The starting design is a 90-residue minibinder that lays its third and fourth helices against holo-[acyl-carrier-protein] synthase from Clostridia. All structures and binding outcomes here are computed predictions, not measurements.

Target: MIKGLGCDVCAISRMQKALEDSRFTDRFFTEYERGYIGARKNAAQTAAGIFAAKEAFVKALGTGFGPLGTRDIGIRHNEKGAPYYETTEKMLSAMAEAGAIRALLSVSHDGDTAMAVCILDDGA

Starting design: NLARQLRRALRAGELAAAHRRIYRRFSRLVEELNDEELQSAFRKFFWALDALAGDDDDVEASENAIDVVVEAFEDFLDELPRALRRRRRR

Predicted complex (target, then binder):
């Protein structure tokens, strides 16, 4: 059963500004994510999608008050380049409070916009 | 204008004071309204402000970095009246 749904958008141009300062990249993204972003031709687009995915996850939880920072929510990409959540202990704990054991992710880009959707699911 | 005051404070390097002032002013209202989009805008603002603080306090923030934080605050300020309207329609 679906236990949560969230979506968010991130302006790629605003992310490009943020990437010019290492404080944002260091604080917004995990070490793995920074490596992945740095290897992409369009780093700002990739980073905007990752950032939107983090916020979509928090929205899907529906709590509004989690202590989750951006680095507590991990995003990875499979061999086909499709993004997915790498669930951390903090994510699993928050998901369990929502009654969910799975978090599904989709990311799209168009023009200056990156969009992410998160579905929380209980595995049933 | 609150966004202009924030920009002035960030240019002056007063990040901790700005964080404290804005949190004190708005956190209870954001909790009471319990509005998903308002919470999202508030969270994104503080994510950006906290990132700008960093561990290296002697590094001066660029105007682009200040723009990132101020734009996030403006999004929050724009969302506040929308959240109030959504609550009234409840």
């Amino acid at each position: 059963m679906i236990k949560g749904l969230g979506c968010d958008v991130c302006a790629i141009s605003r992310m490009q500004k943020a990437l010019e300062d290492s404080r944002f990249t260091d604080r917004f993204f995990t070490e793995y994510e920074r490596g992945y972003i740095g290897a992409r031709k369009n780093a700002a687009q990739t980073a905007a999608g990752i950032f939107a995915a983090k916020e979509a996850f928090v929205k899907a939880l529906g709590t509004g008050f989690g202590p989750l920072g951006t680095r507590d929510i991990g995003i990875r990409h499979n061999e086909k380049g499709a993004p997915y959540y790498e669930t951390t202990e903090k994510m699993l704990s928050a998901m369990a409070e929502a009654g969910a054991i799975r978090a599904l992710l989709s990311v799209s880009h168009d023009g200056d916009t990156a969009m992410a959707v998160c579905i929380l699911d209980d595995g049933a | 204008n609150l966004a202009r005051q924030l920009r002035r404070a960030l240019r002056a390097g007063e990040l901790a004071a700005a964080h404290r002032r804005i949190y004190r002013r708005f956190s209870r209202l954001v909790e009471e309204l319990n509005d998903e989009e308002l919470q999202s805008a508030f969270r994104k603002f503080f994510w950006a402000l906290d990132a700008l603080a960093g561990d290296d306090d002697d590094v001066e923030a660029s105007e682009n970095a200040i723009d990132v934080v101020v734009e996030a605050f403006e999004d929050f300020l724009d969302e506040l009246p929308r959240a109030l309207r959504r609550r009234r329609r409840r």

On helix 3, binder Trp47 rests against target Phe51, Glu55, Val58 and Thr70, while binder Glu37, Arg43 and Lys44 form salt bridges with target Lys59, Glu55 and Asp8, respectively. Helix 4 covers target Phe24 and brings acidic side chains to target Arg14 and Lys17. Every edit below is to the binder.

## Trial 1: positions 52 and 53

Leu52 to Phe with Ala53 to Ile is predicted to be harmless but no real help. Position 52 trades a backbone hydrogen bond to target Arg23 for packing against Asp21 and Phe24, and Ile53 gains one to target Arg27. Binder Val68 loses target Phe24, perhaps cancelling the gains. The starting design remains the working design.

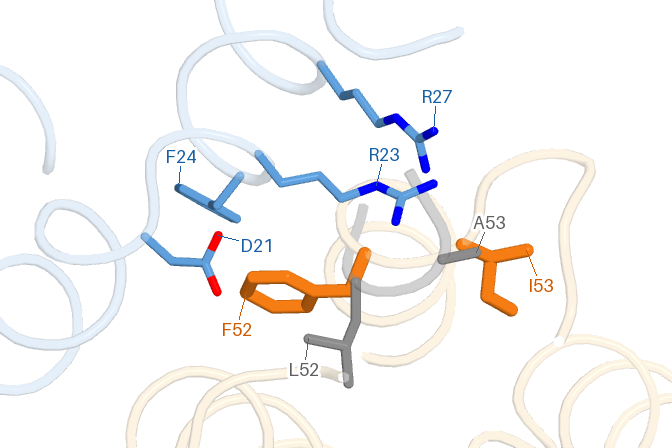
Leu52 to Phe and Ala53 to Ile near target Asp21, Arg23, Phe24 and Arg27, with old side chains gray, new ones orange and target residues blue. Throughout, dashed lines are the polar contacts of just the one model drawn; the text goes by what most predictions agree on, which may be fewer bonds.

## Trial 2: positions 39, 40 and 43

With Gln39 to Asn, Ser40 to Trp and Arg43 to Asn, the modelled interaction gets much weaker. No reliable placement emerges. Ser40 and Arg43 both engaged target Glu55, and a bulky ring and a short, neutral amide probably make poor substitutes.

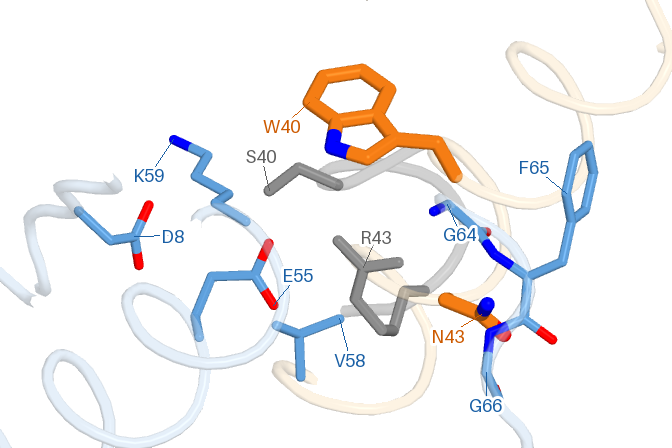
Arg43 to Asn and Ser40 to Trp, overlaid on the earlier pose near target Glu55, Val58 and Lys59.

## Trial 3: positions 36, 51 and 75

Glu36 to Asp, Ala51 to Ile and Asp75 to Glu are predicted to be very harmful together. The shorter Asp36 loses target Lys59, while Glu75 keeps the salt bridge to target Arg14. Ile51 adds target Arg27 to its neighbours Phe24 and Phe28, so the contacts hardly explain so large a drop.

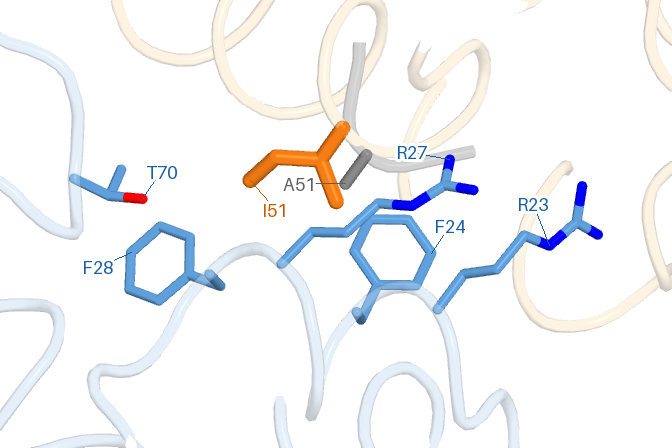
Ala51 to Ile beside target Phe24, Arg27 and Phe28.

## Trial 4: positions 43, 60 and 68

Arg43 to Val, Glu60 to Arg and Val68 to Ser leave the modelled interaction far weaker. The binder's position becomes uncertain. Valine cannot replace Arg43's salt bridge, and serine offers less nonpolar surface to target Ala18 and Phe24, so either could contribute.

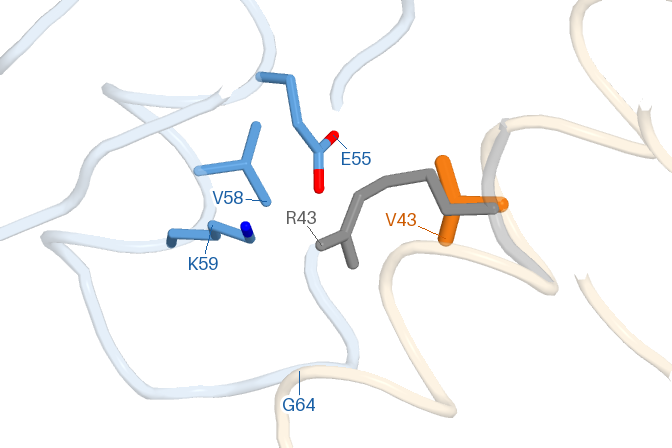
Arg43 to Val, overlaid on the earlier pose near target Glu55 and Val58.

## Trial 5: positions 43, 47 and 60

Combining Arg43 to Tyr, Trp47 to Leu and Glu60 to Trp is predicted to do great harm. Again the pose is unresolved. Besides the charge lost at 43, leucine probably cannot span the target surface from Phe51 to Thr70 as tryptophan does.

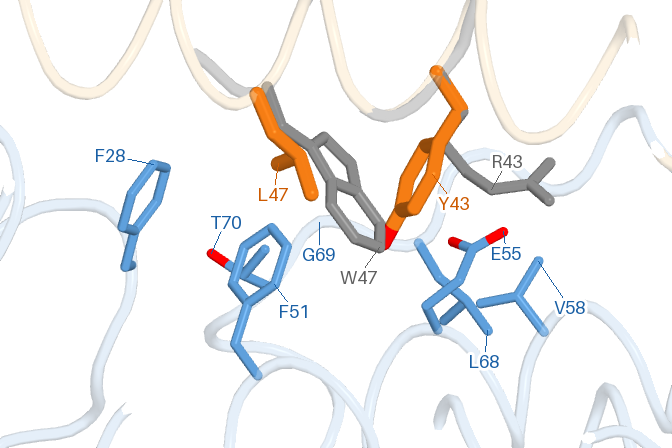
Trp47 to Leu and Arg43 to Tyr, overlaid on the earlier pose near target Phe51, Glu55, Val58 and Thr70.

## Trial 6: positions 36, 42 and 48

With Glu36 to Arg, Phe42 to Leu and Ala48 to Trp, the modelled interaction gets stronger. Ala48 only grazed the target, whereas Trp48 lies against its Arg14, Met15, Ala18, Phe24 and Phe51. Arg36 leaves target Lys59 to hydrogen-bond with the Leu5 backbone, and Leu42 and binder Val30 now meet target Phe65. Covering the largely nonpolar patch at 48 is a plausible cause, though not an isolated one. All three edits enter the working design.

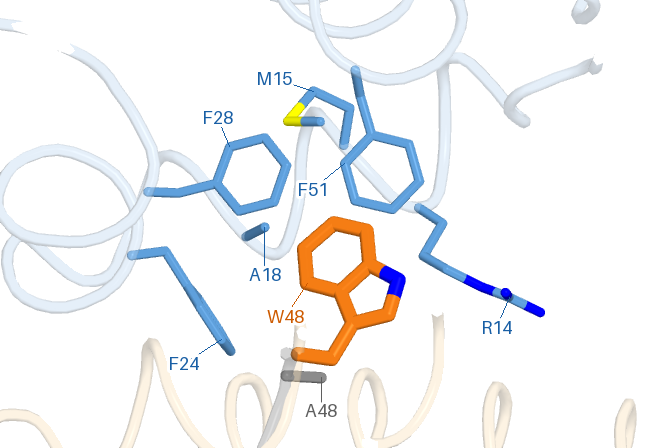
Ala48 to Trp among target Arg14, Met15, Ala18, Phe24 and Phe51.

## Trial 7: positions 37, 43 and 72

Glu37 to Asp, Arg43 to Lys and Ala72 to Arg are predicted to be very harmful. Asp37 still pairs with target Lys59, but Lys43 gives up the Glu55 salt bridge and bonds to the target backbone at Gly66 and Leu68. Arg72 also puts positive charge beside target Arg14, where repulsion is likely.

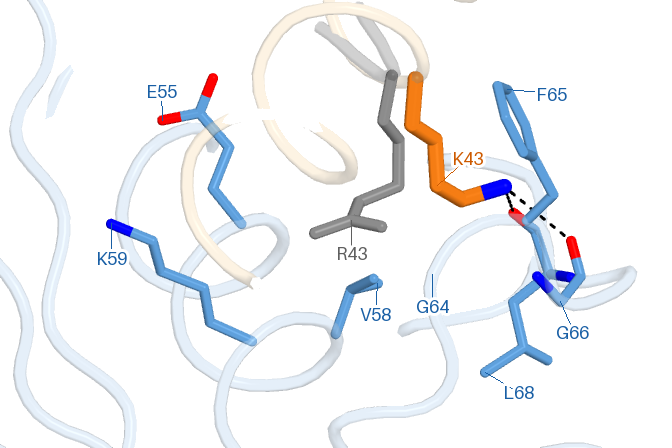
Arg43 to Lys near target Glu55, Val58, Gly66 and Leu68.

## Trial 8: positions 37 and 69

After Glu37 to Ile and Val69 to Ala, the modelled interaction weakens sharply. The salt bridge to target Lys59 disappears, and binder positions 65, 68 and 69 all lose target Phe24. Both ends of the interface appear to loosen.

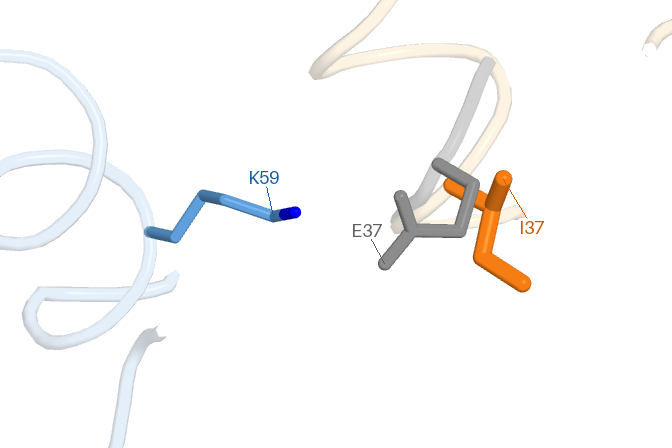
Glu37 to Ile beside target Lys59.

## Trial 9: positions 44, 52 and 53

Lys44 to Ile, Leu52 to Thr and Ala53 to Val make the modelled interaction much weaker. No dependable pose remains. Lys44 paired its charge with target Asp8 and lay along Phe51 and Glu55, an acidic setting that probably suits isoleucine poorly.

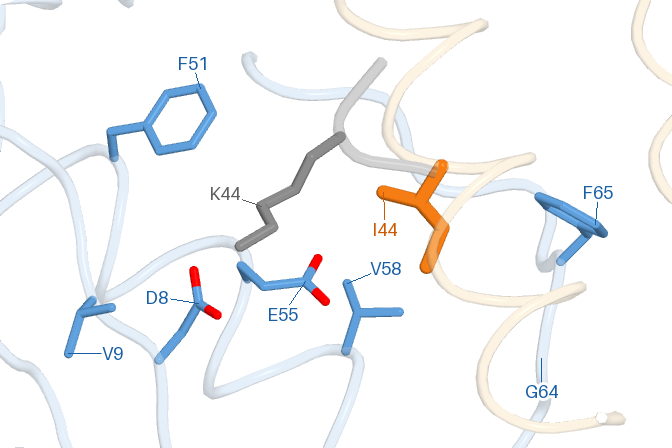
Lys44 to Ile, overlaid on the earlier pose near target Asp8, Phe51 and Glu55.

## Trial 10: positions 48, 52 and 68

The edits Trp48 to Met, Leu52 to Pro and Val68 to Ala are predicted to be severely harmful. Met48 misses target Met15 and Ala18, while Pro52 and Ala68 both let go of target Phe24. The nonpolar cover thins, and proline may also distort the end of helix 3.

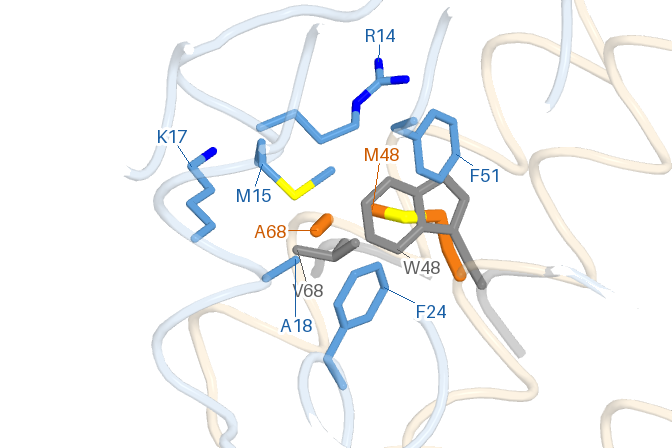
Trp48 to Met and Val68 to Ala near target Arg14, Met15, Ala18 and Phe24.

## Trial 11: positions 36 and 48

Arg36 to Glu with Trp48 to Ser greatly weakens the modelled interaction. Glu36 returns to target Lys59, losing the bond to Leu5. The small, polar Ser48 only brushes target Phe24, leaving the tryptophan's patch largely uncovered.

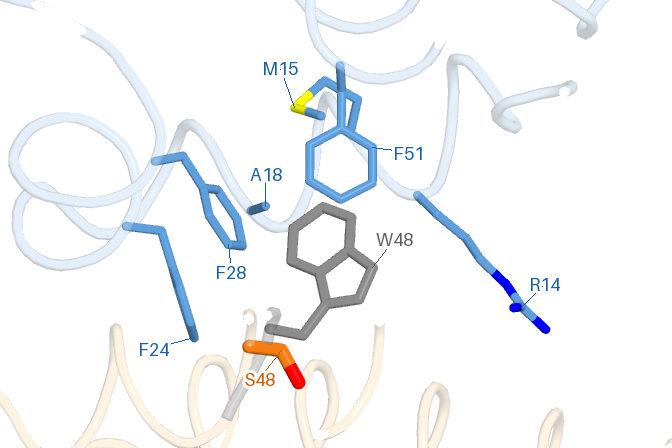
Trp48 to Ser near target Met15, Phe24 and Phe51.

## Trial 12: positions 48 and 61

Trp48 to Gly and Ala61 to Val are predicted to be harmful. Position 61 stays marginal, while Gly48 gives up nearly all the ring's packing, which points to the loss of Trp48 as the cause. A new hydrogen bond from binder Ser62 to target Asp21 may soften the effect.

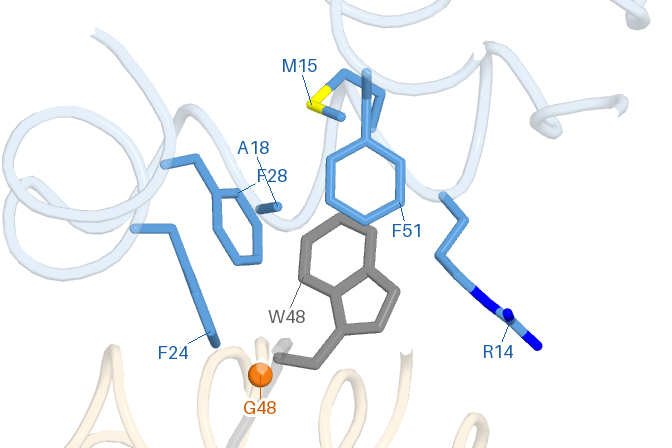
Trp48 to Gly near target Met15, Phe24 and Phe51.

## Trial 13: positions 43, 67 and 71

With Arg43 to Lys, Asp67 to Leu and Glu71 to Asp, the modelled interaction becomes far weaker. The pose is too uncertain to read. Both charges at 43 and 71 survive, but the shorter side chains may fail to reach target Glu55 and the Arg14 and Lys17 pair, respectively.

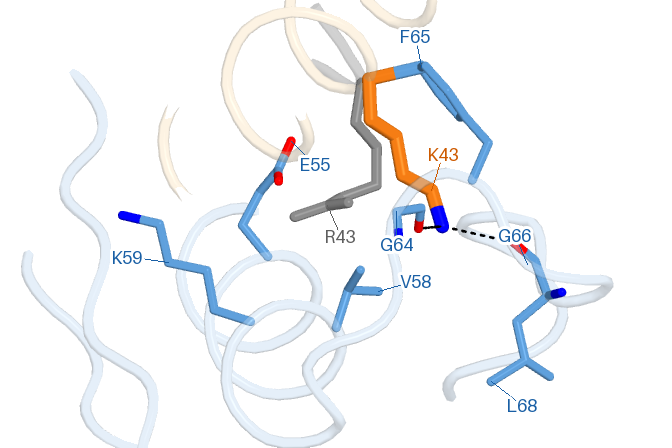
Arg43 to Lys near target Glu55, Val58 and Gly64.

## Trial 14: positions 40, 51 and 71

Ser40 to Asn, Ala51 to Asp and Glu71 to Gln are predicted to be highly harmful. Asn40 loses the hydrogen bond to target Glu55, and neutral Gln71 cannot form salt bridges with target Arg14 and Lys17. Asp51 bonds to target Thr70 but leaves Phe24 and sets a charge against Phe28, probably a poor exchange.

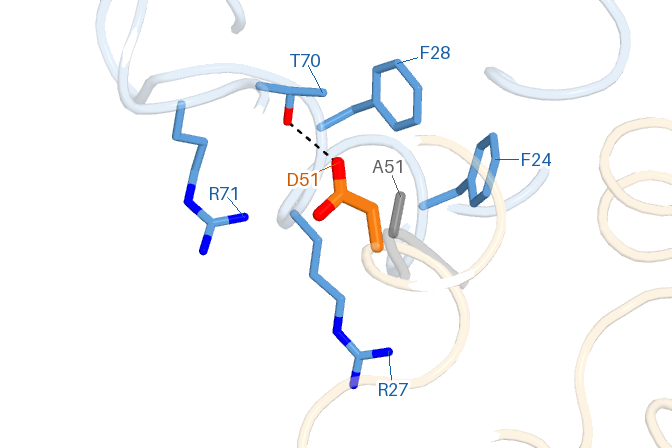
Ala51 to Asp near target Phe24, Arg27, Phe28 and Thr70.

## Trial 15: positions 43, 71 and 72

The modelled interaction weakens with Arg43 to Lys, Glu71 to Asp and Ala72 to Gln. Lys43 keeps target Val58 and Phe65 but loses Glu55, and Asp71 forms neither of glutamate's salt bridges. Gln72 hydrogen-bonds to target Arg14, perhaps compensating in part. Matching charge alone seems insufficient.

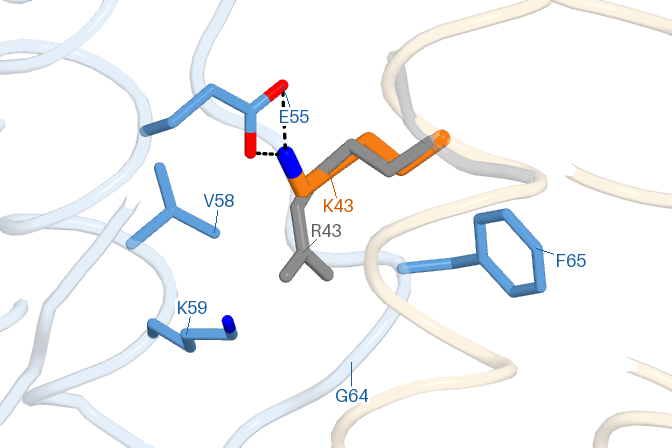
Arg43 to Lys near target Glu55, Val58 and Phe65.

## Trial 16: positions 43, 68 and 71

Arg43 to Ser, Val68 to Arg and Glu71 to Trp are predicted to be very harmful. The binder finds no clear position. The edits remove charges that paired with target Glu55, Arg14 and Lys17, and Arg68 would probably be repelled by the latter two.

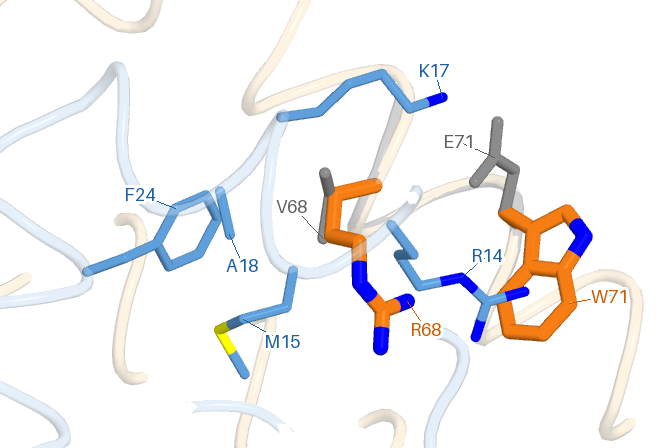
Val68 to Arg and Glu71 to Trp, overlaid on the earlier pose near target Arg14, Lys17 and Phe24.

## Trial 17: positions 42, 60 and 62

Leu42 to Glu, Glu60 to Asp and Ser62 to Pro leave the modelled interaction essentially unchanged. Asp60 keeps the backbone hydrogen bond to target Arg23, and position 62 remains peripheral. Binder positions 30 and 42 lose target Phe65, suggesting that this packing is dispensable. The edits are not kept.

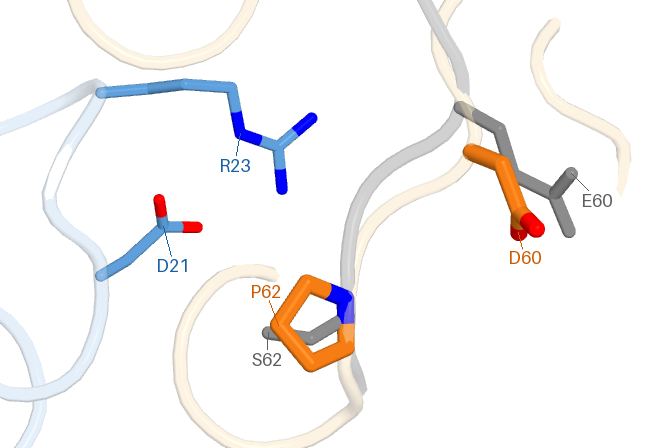
Ser62 to Pro and Glu60 to Asp near target Asp21 and Arg23.

## Trial 18: positions 52 and 64

Leu52 to Phe with Asn64 to Glu is predicted to be helpful. Where leucine met only target Phe24, Phe52 also reaches Ala18 and Asp21 and makes a backbone hydrogen bond to Arg27. Binder Trp48 gains target Cys10, while helix 4 releases Phe24. Glu64 swaps a hydrogen bond with target Glu20 for like-charge proximity, so the ring seems the likelier benefit. Phe52 brought no net gain in trial 1, however, and may depend on neighbours such as Trp48. Both edits join the working design.

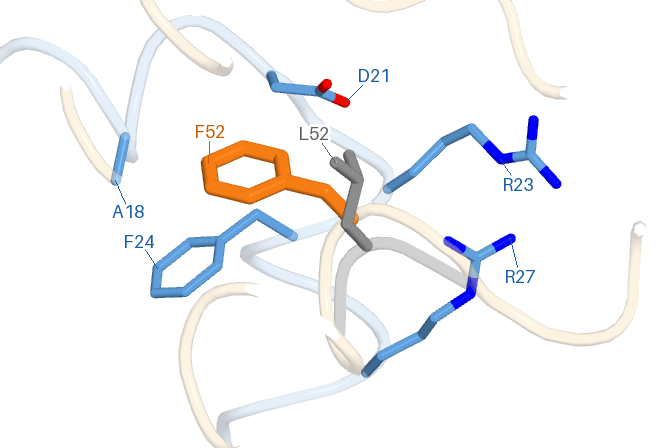
Leu52 to Phe against target Ala18, Asp21, Phe24 and Arg27.

## Trial 19: positions 36, 52 and 54

With Arg36 to Val, Phe52 to Ile and Gly54 to Ala, the modelled interaction gets weaker. Val36 touches target Lys59 instead of bonding to Leu5, and Ala54 stays peripheral. Ile52 makes a backbone hydrogen bond to target Arg23 but loses the ring's packing, and binder Trp48 loses target Cys10. The aromatic ring may fit this site better.

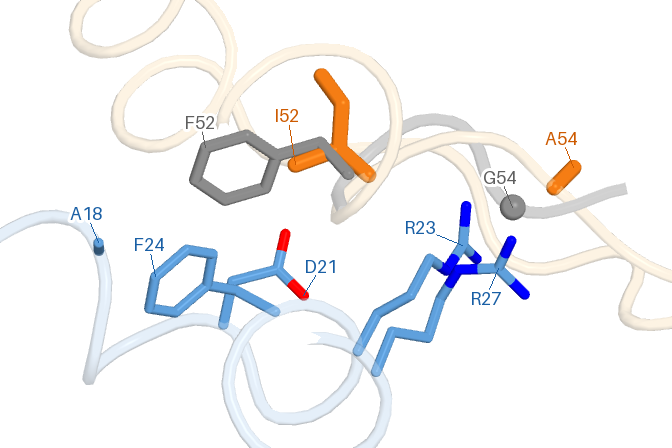
Phe52 to Ile and Gly54 to Ala near target Ala18, Arg23, Phe24 and Arg27.

## The final design

The best design is that of trial 18, carrying Arg36, Leu42, Trp48, Phe52 and Glu64. Its modelled interaction is far stronger than the starting design's, and its interface is predicted with confidence.

Final design: NLARQLRRALRAGELAAAHRRIYRRFSRLVEELNDRELQSALRKFFWWLDAFAGDDDDVEASEEAIDVVVEAFEDFLDELPRALRRRRRR

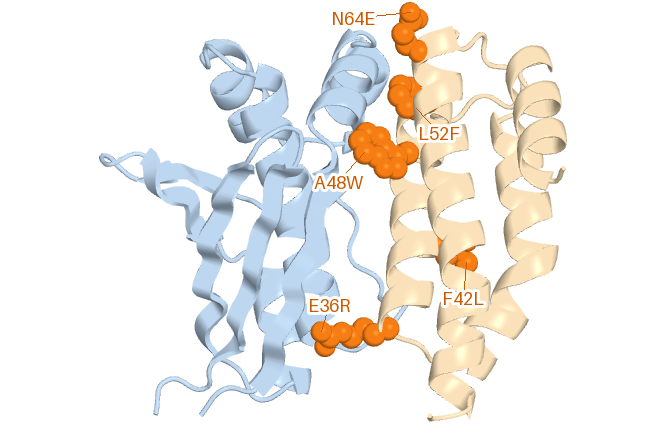
The whole final complex, with the target pale blue, the binder pale orange and side chains that differ from the start as orange spheres.

## What the target wants

Because edits came in groups, each position's role is an inference. The predictions favor an aromatic centre on binder helix 3: Trp47 against target Phe51 and Val58, Trp48 over Met15, Ala18 and Phe24, and Phe52 beside it. Binder Ala51 does best left small, and Val68 nonpolar.

Around that centre they favor complementary charges with enough reach: binder Arg43 and Lys44 for target Glu55 and Asp8, Glu37 for Lys59, and Glu71 and an acid at 75 for the basic patch of Arg14 and Lys17. Small, polar Ser40 suits target Glu55, and Arg36 can reach the target backbone at Leu5. Binder positions 42, 60 and 62 appear more tolerant.

The predictions argue against shrinking the aromatic residues, replacing Arg43 even with lysine, shortening or neutralising Glu71, and placing positive charge beside target Arg14.